Scientist: The target is a phage regulatory protein from Methylovorus glucosotrophus, possibly just one domain of it. The binder is a nanobody. How does the starting design sit?
Target sequence: MFRMDKHQKNVVDQVISLIEGGRPALAAALDISEQAIHKWVKSGRIPTERVRDVEELINFQITRYEMRPDIYGTQPENKAA
Starting binder: QVQLQESGGGLVQPGGSLRLSCAASGLRFSVIRMSWYRQAPGKERELVATTNVIIGNTQYADSVKGRFTISRDNAKNTVSLQMNSLKPEDTAVYYCNLRAIYGGGRYDYWGQGTQVTVSS

Computed backbone of the complex, before any changes:
Amino acid sequence: MFRMDKHQKNVVDQVISLIEGGRPALAAALDISEQAIHKWVKSGRIPTERVRDVEELINFQITRYEMRPDIYGTQPENKAA
Amino acid sequence: QVQLQESGGGLVQPGGSLRLSCAASGLRFSVIRMSWYRQAPGKERELVATTNVIIGNTQYADSVKGRFTISRDNAKNTVSLQMNSLKPEDTAVYYCNLRAIYGGGRYDYWGQGTQVTVSS
């Protein structure tokens, strides 16, 4: 069995992996505490009110449809970044 | 109040080089993106170069790829645009733009612009 990249756990971990400087940098960019980021990691969810900000921070590399499919549903066809 | 000041514009011959700089003051927010735009007379403002300061990627307009380089200096809170192999069609007013996200809002800050003229 070949081991894959360990950055591919939940969507919050995937977002953090894109950010130079990790969790502290994400917290600073959003002007929130690292404790808030820790709660996101624990829950595996980005709060509804933060989804669009995070999406934009990472240049749409992970979209709102991937972050919160429970809210936004499936991505419409031909959605480009 | 946030203020952006561009510098480095001027008159240059075709094939020449200029380096633009944009210094920000009064900034209380995390900036997520720093960009240069330009507007030639009678034309719409167009994106020239942009850098996402969170993920570290950079994008350029096709017309300037290979000739222009955007860079930032975190210690001085500045963004620069190195412009090489300048052509007459690069003549425009160049504007610095900073984008920030704060409290659920999105804010764009613009400089006053600096003139670049490429003329034989």

Colleague: All three binding loops touch the target. In CDR2, binder Ile54 and Ile55 pack on target Ile19 and Leu57, and on Leu18 and Ile58. Binder Arg33, Arg99 and Arg106 face the target's acids, chiefly Glu56. Numbering is sequential along each chain, not an antibody scheme. The structures and binding effects here are all computed, never measured, however plausible they look.

Scientist: The first mutant has three CDR2 swaps: arginine in place of Ile54, threonine in place of Ile55 and leucine in place of Gln59. Ile54 packs on target Ile19 and Leu57, Ile55 on Leu18 and Ile58, and Gln59 only grazes Asn59. How does it fare?

Colleague: It is computed to be strongly unfavorable, so the starting design remains the baseline. The model settles on no reliable placement for the new side chains. Putting charge and polarity where two greasy residues sat probably hurts, though the three swaps can't be separated.

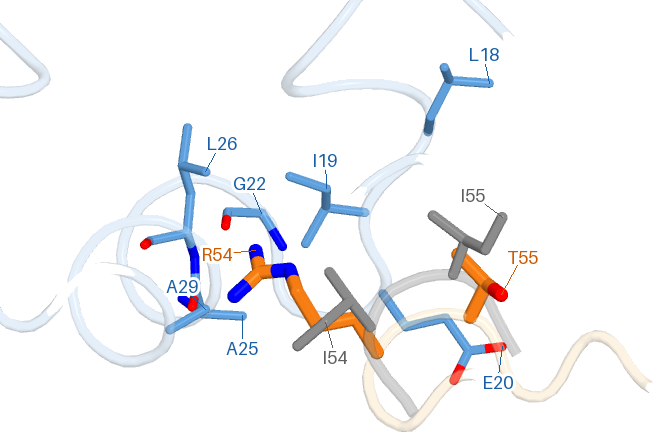
Arginine in place of Ile54 and threonine in place of Ile55, laid onto the earlier design's pose, near target Leu18, Ile19 and Ala29; old side chains are gray, new ones orange and target residues blue. Throughout, dashed lines are the polar contacts of just the one model drawn; some don't hold up in repeat predictions, and the text doesn't count them.

Scientist: Next, tyrosine in place of Arg33 in CDR1. The arginine forms a salt bridge with target Glu56 and hydrogen-bonds to its backbone.

Colleague: The mutant comes out behind in the prediction, and the baseline stays. Tyrosine can't replace the charge pairing, but its position is unsettled, so the contacts don't really explain the loss.

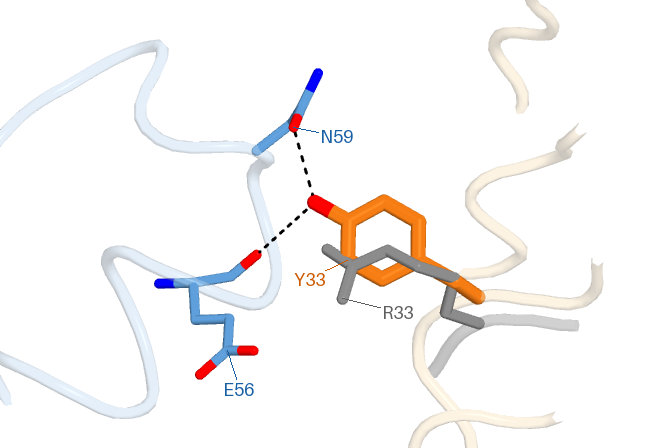
Tyrosine in place of Arg33, with target Glu56 and Asn59.

Scientist: What about leucine in place of Arg106 in CDR3? That arginine bridges target Asp53 and Glu56 and hydrogen-bonds to the backbone of Arg52.

Colleague: A large predicted loss, from a single swap; the baseline holds. Leucine's pose is uncertain, but it has no charge to offer two acids, which likely matters.

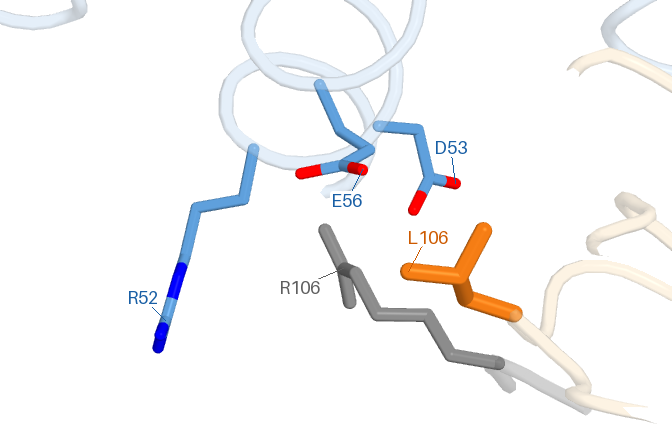
Leucine in place of Arg106, with target Arg52, Asp53 and Glu56.

Scientist: And serine in place of Asn52 in CDR2, where the asparagine hydrogen-bonds to the backbone of target Leu57?

Colleague: Again the prediction is heavily unfavorable, and the baseline is unchanged. No dependable pose emerges for the serine. It is polar too, but shorter, so it may not reach as well.

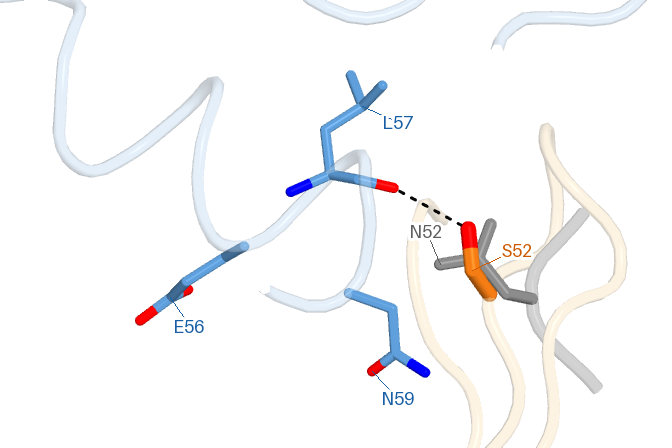
Serine in place of Asn52, with target Glu56, Leu57 and Asn59.

Scientist: Now methionine in place of Ile55, which packs on target Leu18 and Ile58. Both residues are greasy.

Colleague: Still, this mutant is computed to be unfavorable, and the baseline stands. Methionine keeps Ile58 but leaves Leu18 for target Asn59 and Gln61. Binder Arg33 and Asn52 gain hydrogen bonds to Asn59, while Ile32 loses its packing on Glu56. The longer side chain seems to suit this spot less well.

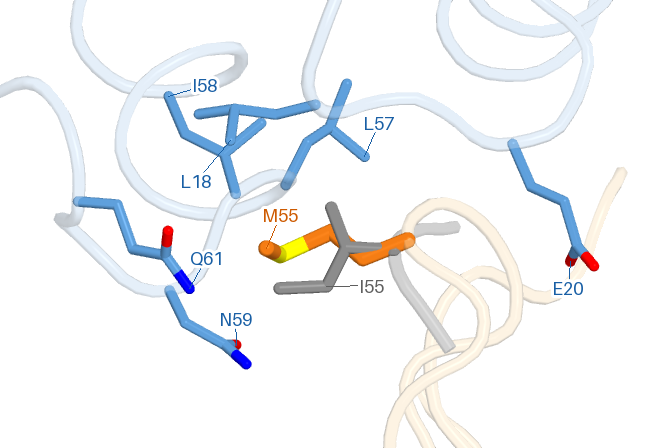
Methionine in place of Ile55, with target Leu18, Ile58, Asn59 and Gln61.

Scientist: The next mutant combines isoleucine in place of Ser30, lysine in place of Ile101 and tyrosine in place of Arg106. Ser30 hydrogen-bonds to the backbone of target Ala28 and packs on Ala29; Ile101 packs on Asp53 and Glu56; Arg106 makes its acid bridges.

Colleague: It falls far behind in the prediction, so nothing carries forward. None of the three lands in a trustworthy position. Loss of Arg106's charge is a likely contributor, since leucine there fails alone, but the other two swaps can't be judged.

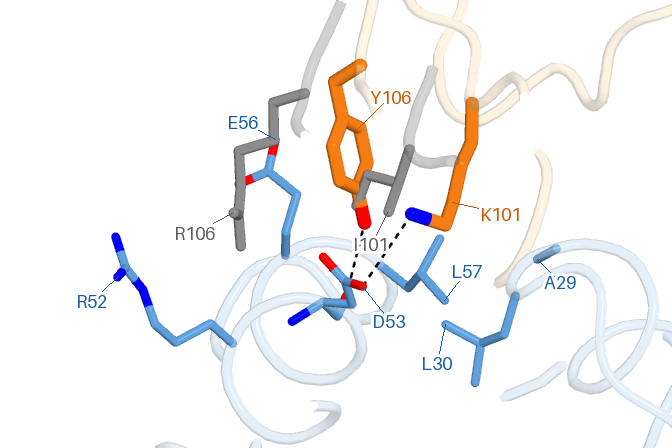
Tyrosine in place of Arg106 and lysine in place of Ile101, with target Asp53, Glu56 and Leu57.

Scientist: Another triple: leucine in place of Arg33, valine in place of Ile55 and tyrosine in place of Arg106. The two arginines pair with target Glu56, Arg106 also with Asp53, and Ile55 packs on Leu18 and Ile58.

Colleague: A large predicted loss, and the baseline is kept. The poses are too uncertain to read. Two positive charges facing acids disappear together, a plausible cause, but valine's share is unknown.

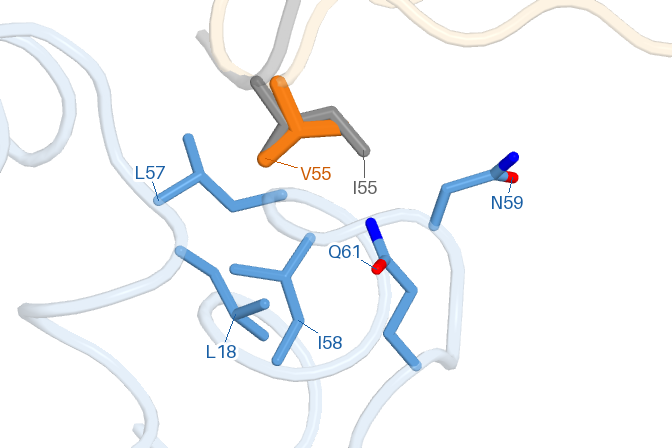
Valine in place of Ile55, with target Leu18, Ile58 and Asn59.

Scientist: Then asparagine in place of Gly103 in CDR3. The glycine has no steady target contact.

Colleague: This single swap is a large predicted gain, and the mutant becomes the baseline. Asn103 only grazes target Arg50 and Asp53, while neighboring Gly104 gains a backbone hydrogen bond to Asp53. A polar side chain suits these charged neighbors, but such modest contacts hardly account for the size of the gain.

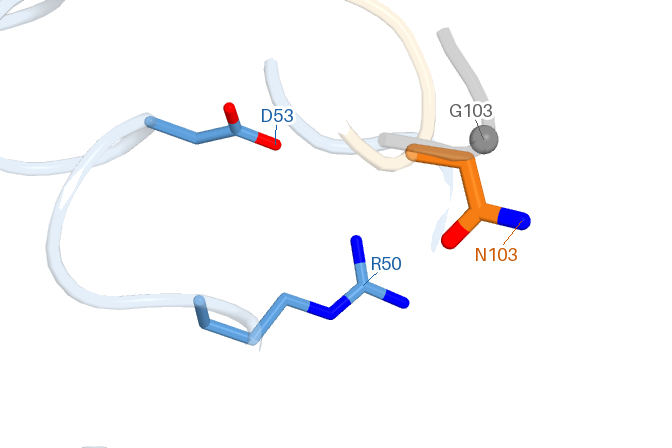
Asparagine in place of Gly103, with target Arg50 and Asp53.

Scientist: On that baseline, threonine replaces Ile54, leucine replaces Ile55 and methionine replaces Ile101. Ile54 packs on target Ile19 and Leu57, Ile55 on Leu18 and Ile58, and Ile101 on Asp53 and Glu56.

Colleague: The mutant is computed to be much less favorable, and the Asn103 design stays. The model gives no firm placement for any of the three. Polar threonine is a poor match for a greasy patch, yet the loss can't be pinned on it.

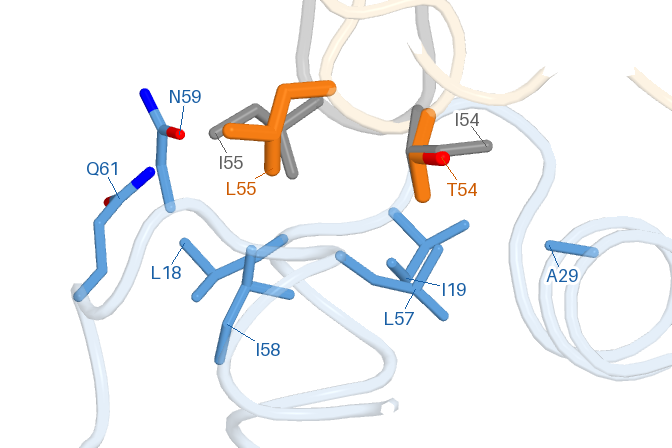
Leucine in place of Ile55 and threonine in place of Ile54, with target Leu18, Ile19, Leu57 and Ile58.

Scientist: What of glutamine in place of Asn52, tryptophan in place of Ile101 and tyrosine in place of Gly104? They replace a hydrogen bond to the backbone of target Leu57, packing on Asp53 and Glu56, and a backbone hydrogen bond to Asp53.

Colleague: Far behind in the prediction; the baseline remains. With no settled poses, one can only infer that three larger side chains crowd a close-fitting interface.

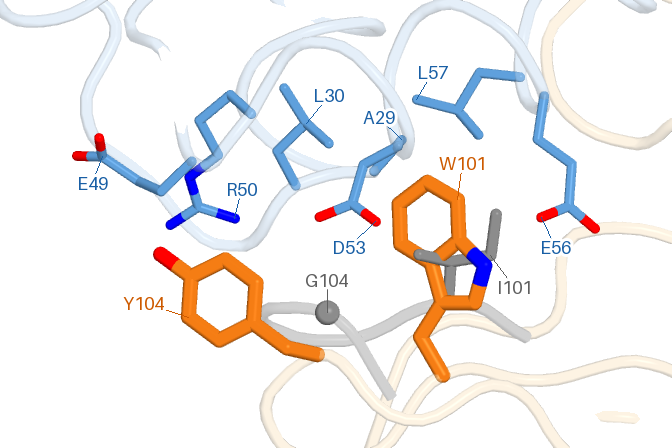
Tryptophan in place of Ile101 and tyrosine in place of Gly104, with target Arg50, Asp53, Glu56 and Leu57.

Scientist: Glycine in place of Asn57, then. The asparagine in CDR2 lightly brushes target Asn59 and Gln61.

Colleague: Essentially no predicted change, so the baseline is retained. The glycine has no steady contact, which fits a side chain that was contributing little.

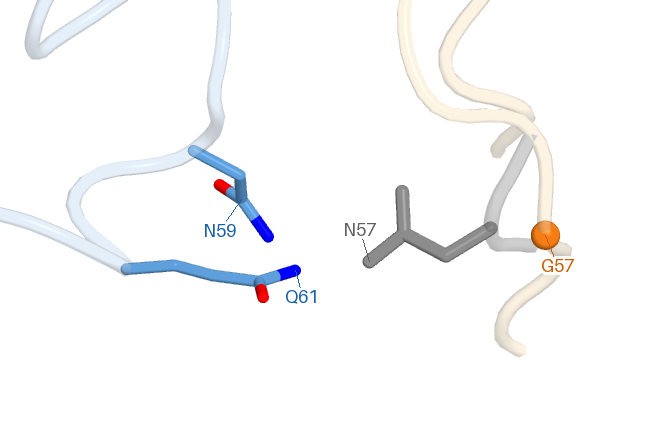
Glycine in place of Asn57, with target Asn59 and Gln61.

Scientist: Next come lysine in place of Arg33, threonine in place of Asn57 and isoleucine in place of Arg106. Arg33 bridges target Glu56, Asn57 brushes Asn59 and Gln61, and Arg106 holds Arg52's backbone, Asp53 and Glu56.

Colleague: A severe predicted loss, and the baseline doesn't move. No new side chain has a reliable pose. Isoleucine removes the charge at 106, as leucine did, and that is the likeliest culprit, though not an isolated one.

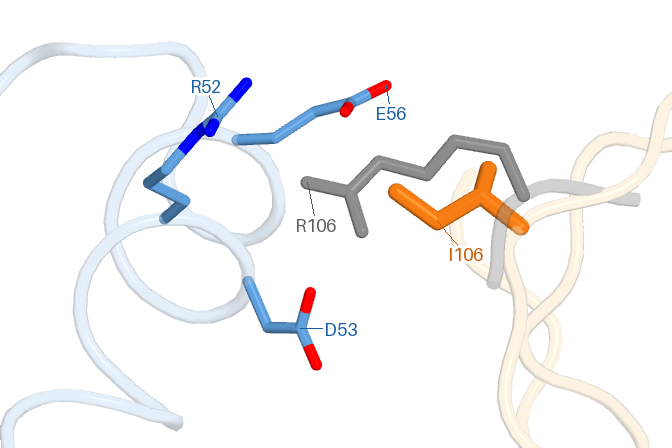
Isoleucine in place of Arg106, laid onto the earlier design's pose, with target Arg52, Asp53 and Glu56.

Scientist: Consider serine in place of Asn52, tyrosine in place of Ile54 and threonine in place of Arg99. Asn52 hydrogen-bonds to Leu57's backbone, Ile54 packs on target Ile19 and Leu57, and Arg99 bridges Glu56.

Colleague: It comes out well behind, so the baseline survives. Tyr54 actually keeps the old contacts and adds target Ala25 and Ala29. But Ser52 and Thr99 touch nothing steadily, and binder Arg106 loses its bonds to Arg52 and Asp53. The lost polar and charged contacts probably outweigh the extra packing.

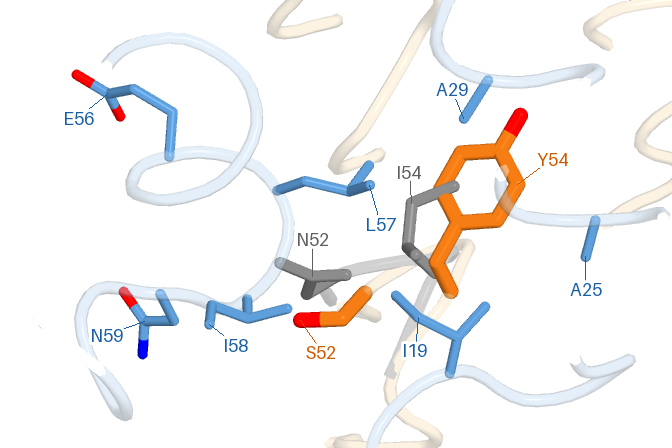
Tyrosine in place of Ile54 and serine in place of Asn52, with target Ile19, Ala25, Ala29 and Leu57.

Scientist: Tyrosine in place of Arg33 returns, now beside Asn103. Here the arginine bridges target Glu56.

Colleague: This time the prediction shows no real difference, and the baseline stays. Tyr33 packs on target Asn59, hydrogen-bonds to it, and also bonds to the backbones of Glu56 and Asn59. These contacts may make up for the lost charge pairing.

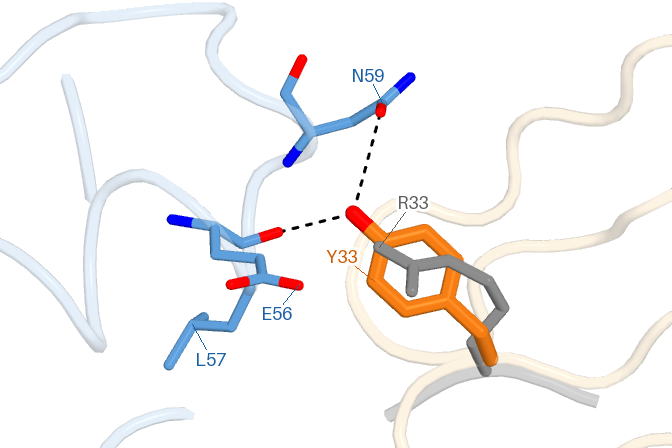
Tyrosine in place of Arg33, with target Glu56, Leu57 and Asn59.

Scientist: And tyrosine in place of Ile55, which packs on target Leu18 and Ile58?

Colleague: A large predicted loss, and the baseline is untouched. Like methionine, tyrosine leaves Leu18 and spreads over Ile58, Asn59 and Gln61. Binder Ile32 and Ile54 gain packing on Ala29, but the Arg72 bridge to Glu20 and Gly104's bond to Asp53 vanish. The bulky ring appears too large here.

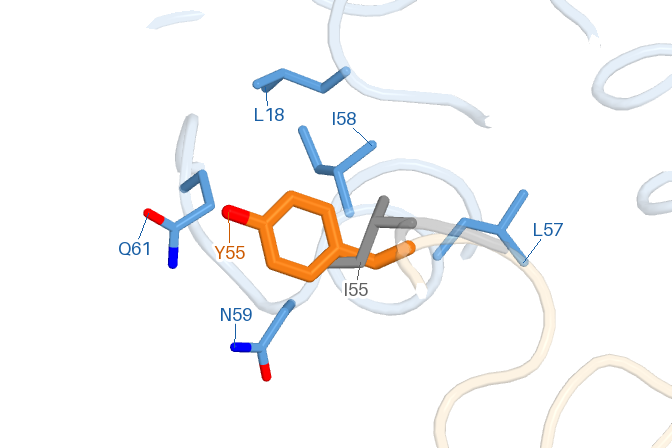
Tyrosine in place of Ile55, with target Leu18, Ile58, Asn59 and Gln61.

Scientist: Now proline in place of Val31, tyrosine in place of Arg33 and leucine in place of Ile54. Val31 has no steady contact, Arg33 bridges target Glu56, and Ile54 packs on Ile19 and Leu57.

Colleague: The mutant is computed to be favorable, a plain gain, and it becomes the baseline. Leu54 keeps its old contacts and reaches target Ala25 and Ala29; Tyr33 contacts Glu56 and Asn59; Pro31 touches nothing steadily. Greasy leucine suits that patch, but the gain belongs to the set.

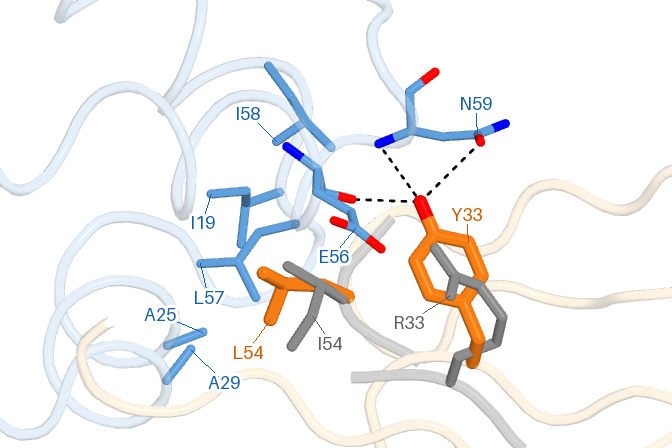
Leucine in place of Ile54 and tyrosine in place of Arg33, with target Ala25, Ala29, Glu56 and Asn59.

Scientist: With that as the baseline, histidine in place of Asn103, which sits lightly by target Arg50 and Asp53?

Colleague: The two are level in the prediction, so Asn103 stays. Histidine hydrogen-bonds to Arg50, so another polar side chain seems tolerated here.

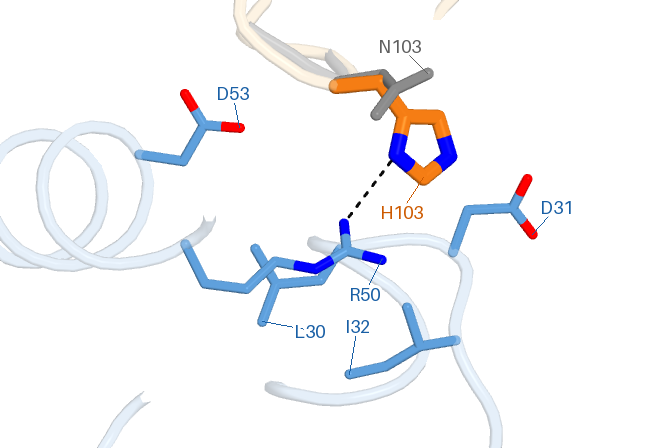
Histidine in place of Asn103, with target Arg50 and Asp53.

Scientist: Then phenylalanine in place of Val53, threonine in place of Asn57 and arginine in place of Ala100. Only Asn57 touches the target, grazing Asn59.

Colleague: It comes out ahead, a clear predicted gain, and is the new baseline. Phe53 and Thr57 barely meet target Glu20 and Asn59, and Arg100 has no steady contact. Binder Arg72 regains its bridge to Glu20, while Tyr102 loses a hydrogen bond to Asp31. The contacts don't clearly explain the gain.

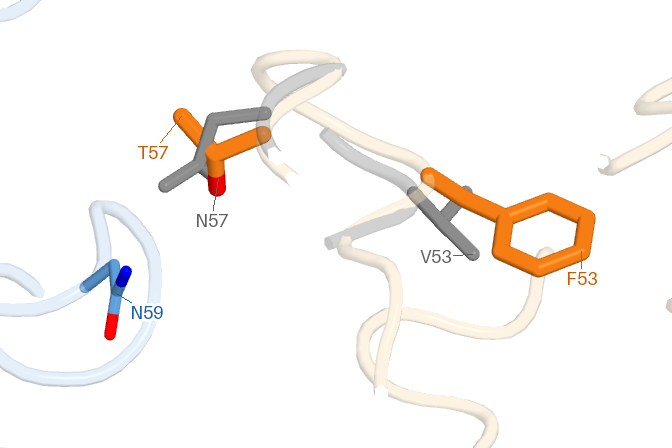
Threonine in place of Asn57 and phenylalanine in place of Val53, with target Asn59.

Scientist: Finally, three reversals: arginine in place of Tyr33, isoleucine in place of Leu54 and glycine in place of Asn103. They replace contacts to target Glu56 and Asn59, packing on Ile19, Ala25, Ala29 and Leu57, and a backbone hydrogen bond to Asp53.

Colleague: A predicted loss, so the baseline stands. Arg33 recovers its Glu56 bridge, but packing on Ala25 and Ala29 goes, as do both backbone bonds to Asp53, from positions 103 and 104. Less greasy contact and fewer polar ones fit the result, without assigning shares.

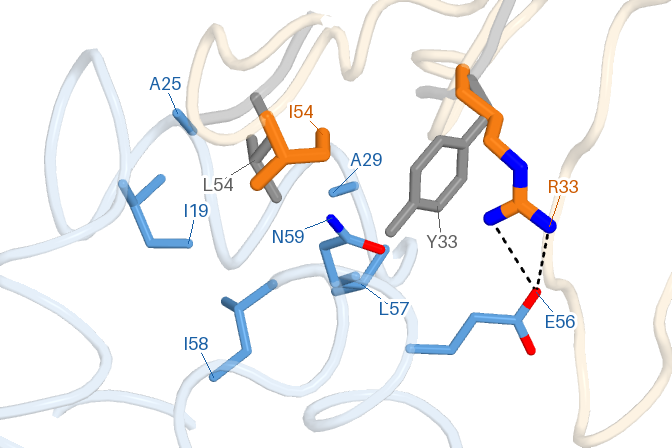
Isoleucine in place of Leu54 and arginine in place of Tyr33, with target Ala25, Ala29, Glu56 and Asn59.

Scientist: So which design ends up best?

Colleague: The one with Phe53, Thr57 and Arg100 added to Pro31, Tyr33, Leu54 and Asn103. It is a large predicted gain over the start.
Final binder: QVQLQESGGGLVQPGGSLRLSCAASGLRFSPIYMSWYRQAPGKERELVATTNFLIGTTQYADSVKGRFTISRDNAKNTVSLQMNSLKPEDTAVYYCNLRRIYNGGRYDYWGQGTQVTVSS

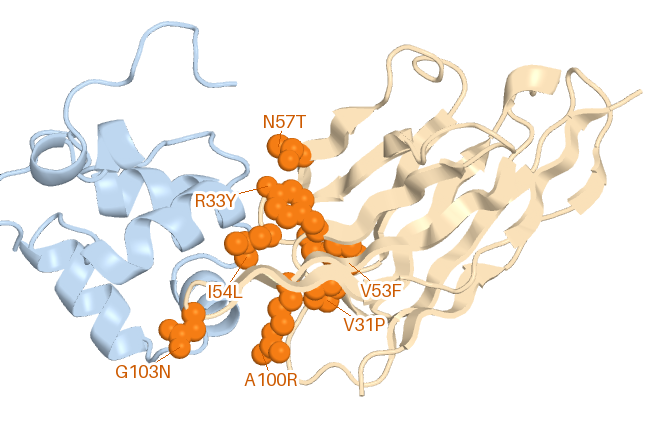
The whole final complex, target pale blue and binder pale orange, with the side chains that differ from the start as orange spheres.

Scientist: What does this target want from a binder?

Colleague: The predictions favor a greasy CDR2 tip flanked by positive charge. Position 54 wants a greasy side chain, with leucine reaching furthest among the aliphatic ones, for target Ile19, Ala25, Ala29 and Leu57. Position 55 favors isoleucine against Leu18 and Ile58; methionine and tyrosine each lose alone. Asn52 is worth keeping, as serine alone costs a lot.

Arg106 looks essential opposite Asp53 and Glu56: leucine alone fails badly, and tyrosine and isoleucine fail in combinations. Arg99 probably helps too, though it is only tested in a group. Position 33 accepts arginine or tyrosine, depending on its surroundings. At 103, asparagine beats glycine and histidine matches it. Keeping Ile101 and Gly104 is the cautious choice, since their replacements fail only in company.

Position 57 is forgiving. What to avoid is polar or charged residues in the greasy patch, bulk at 55, and the loss of positive charge at 106.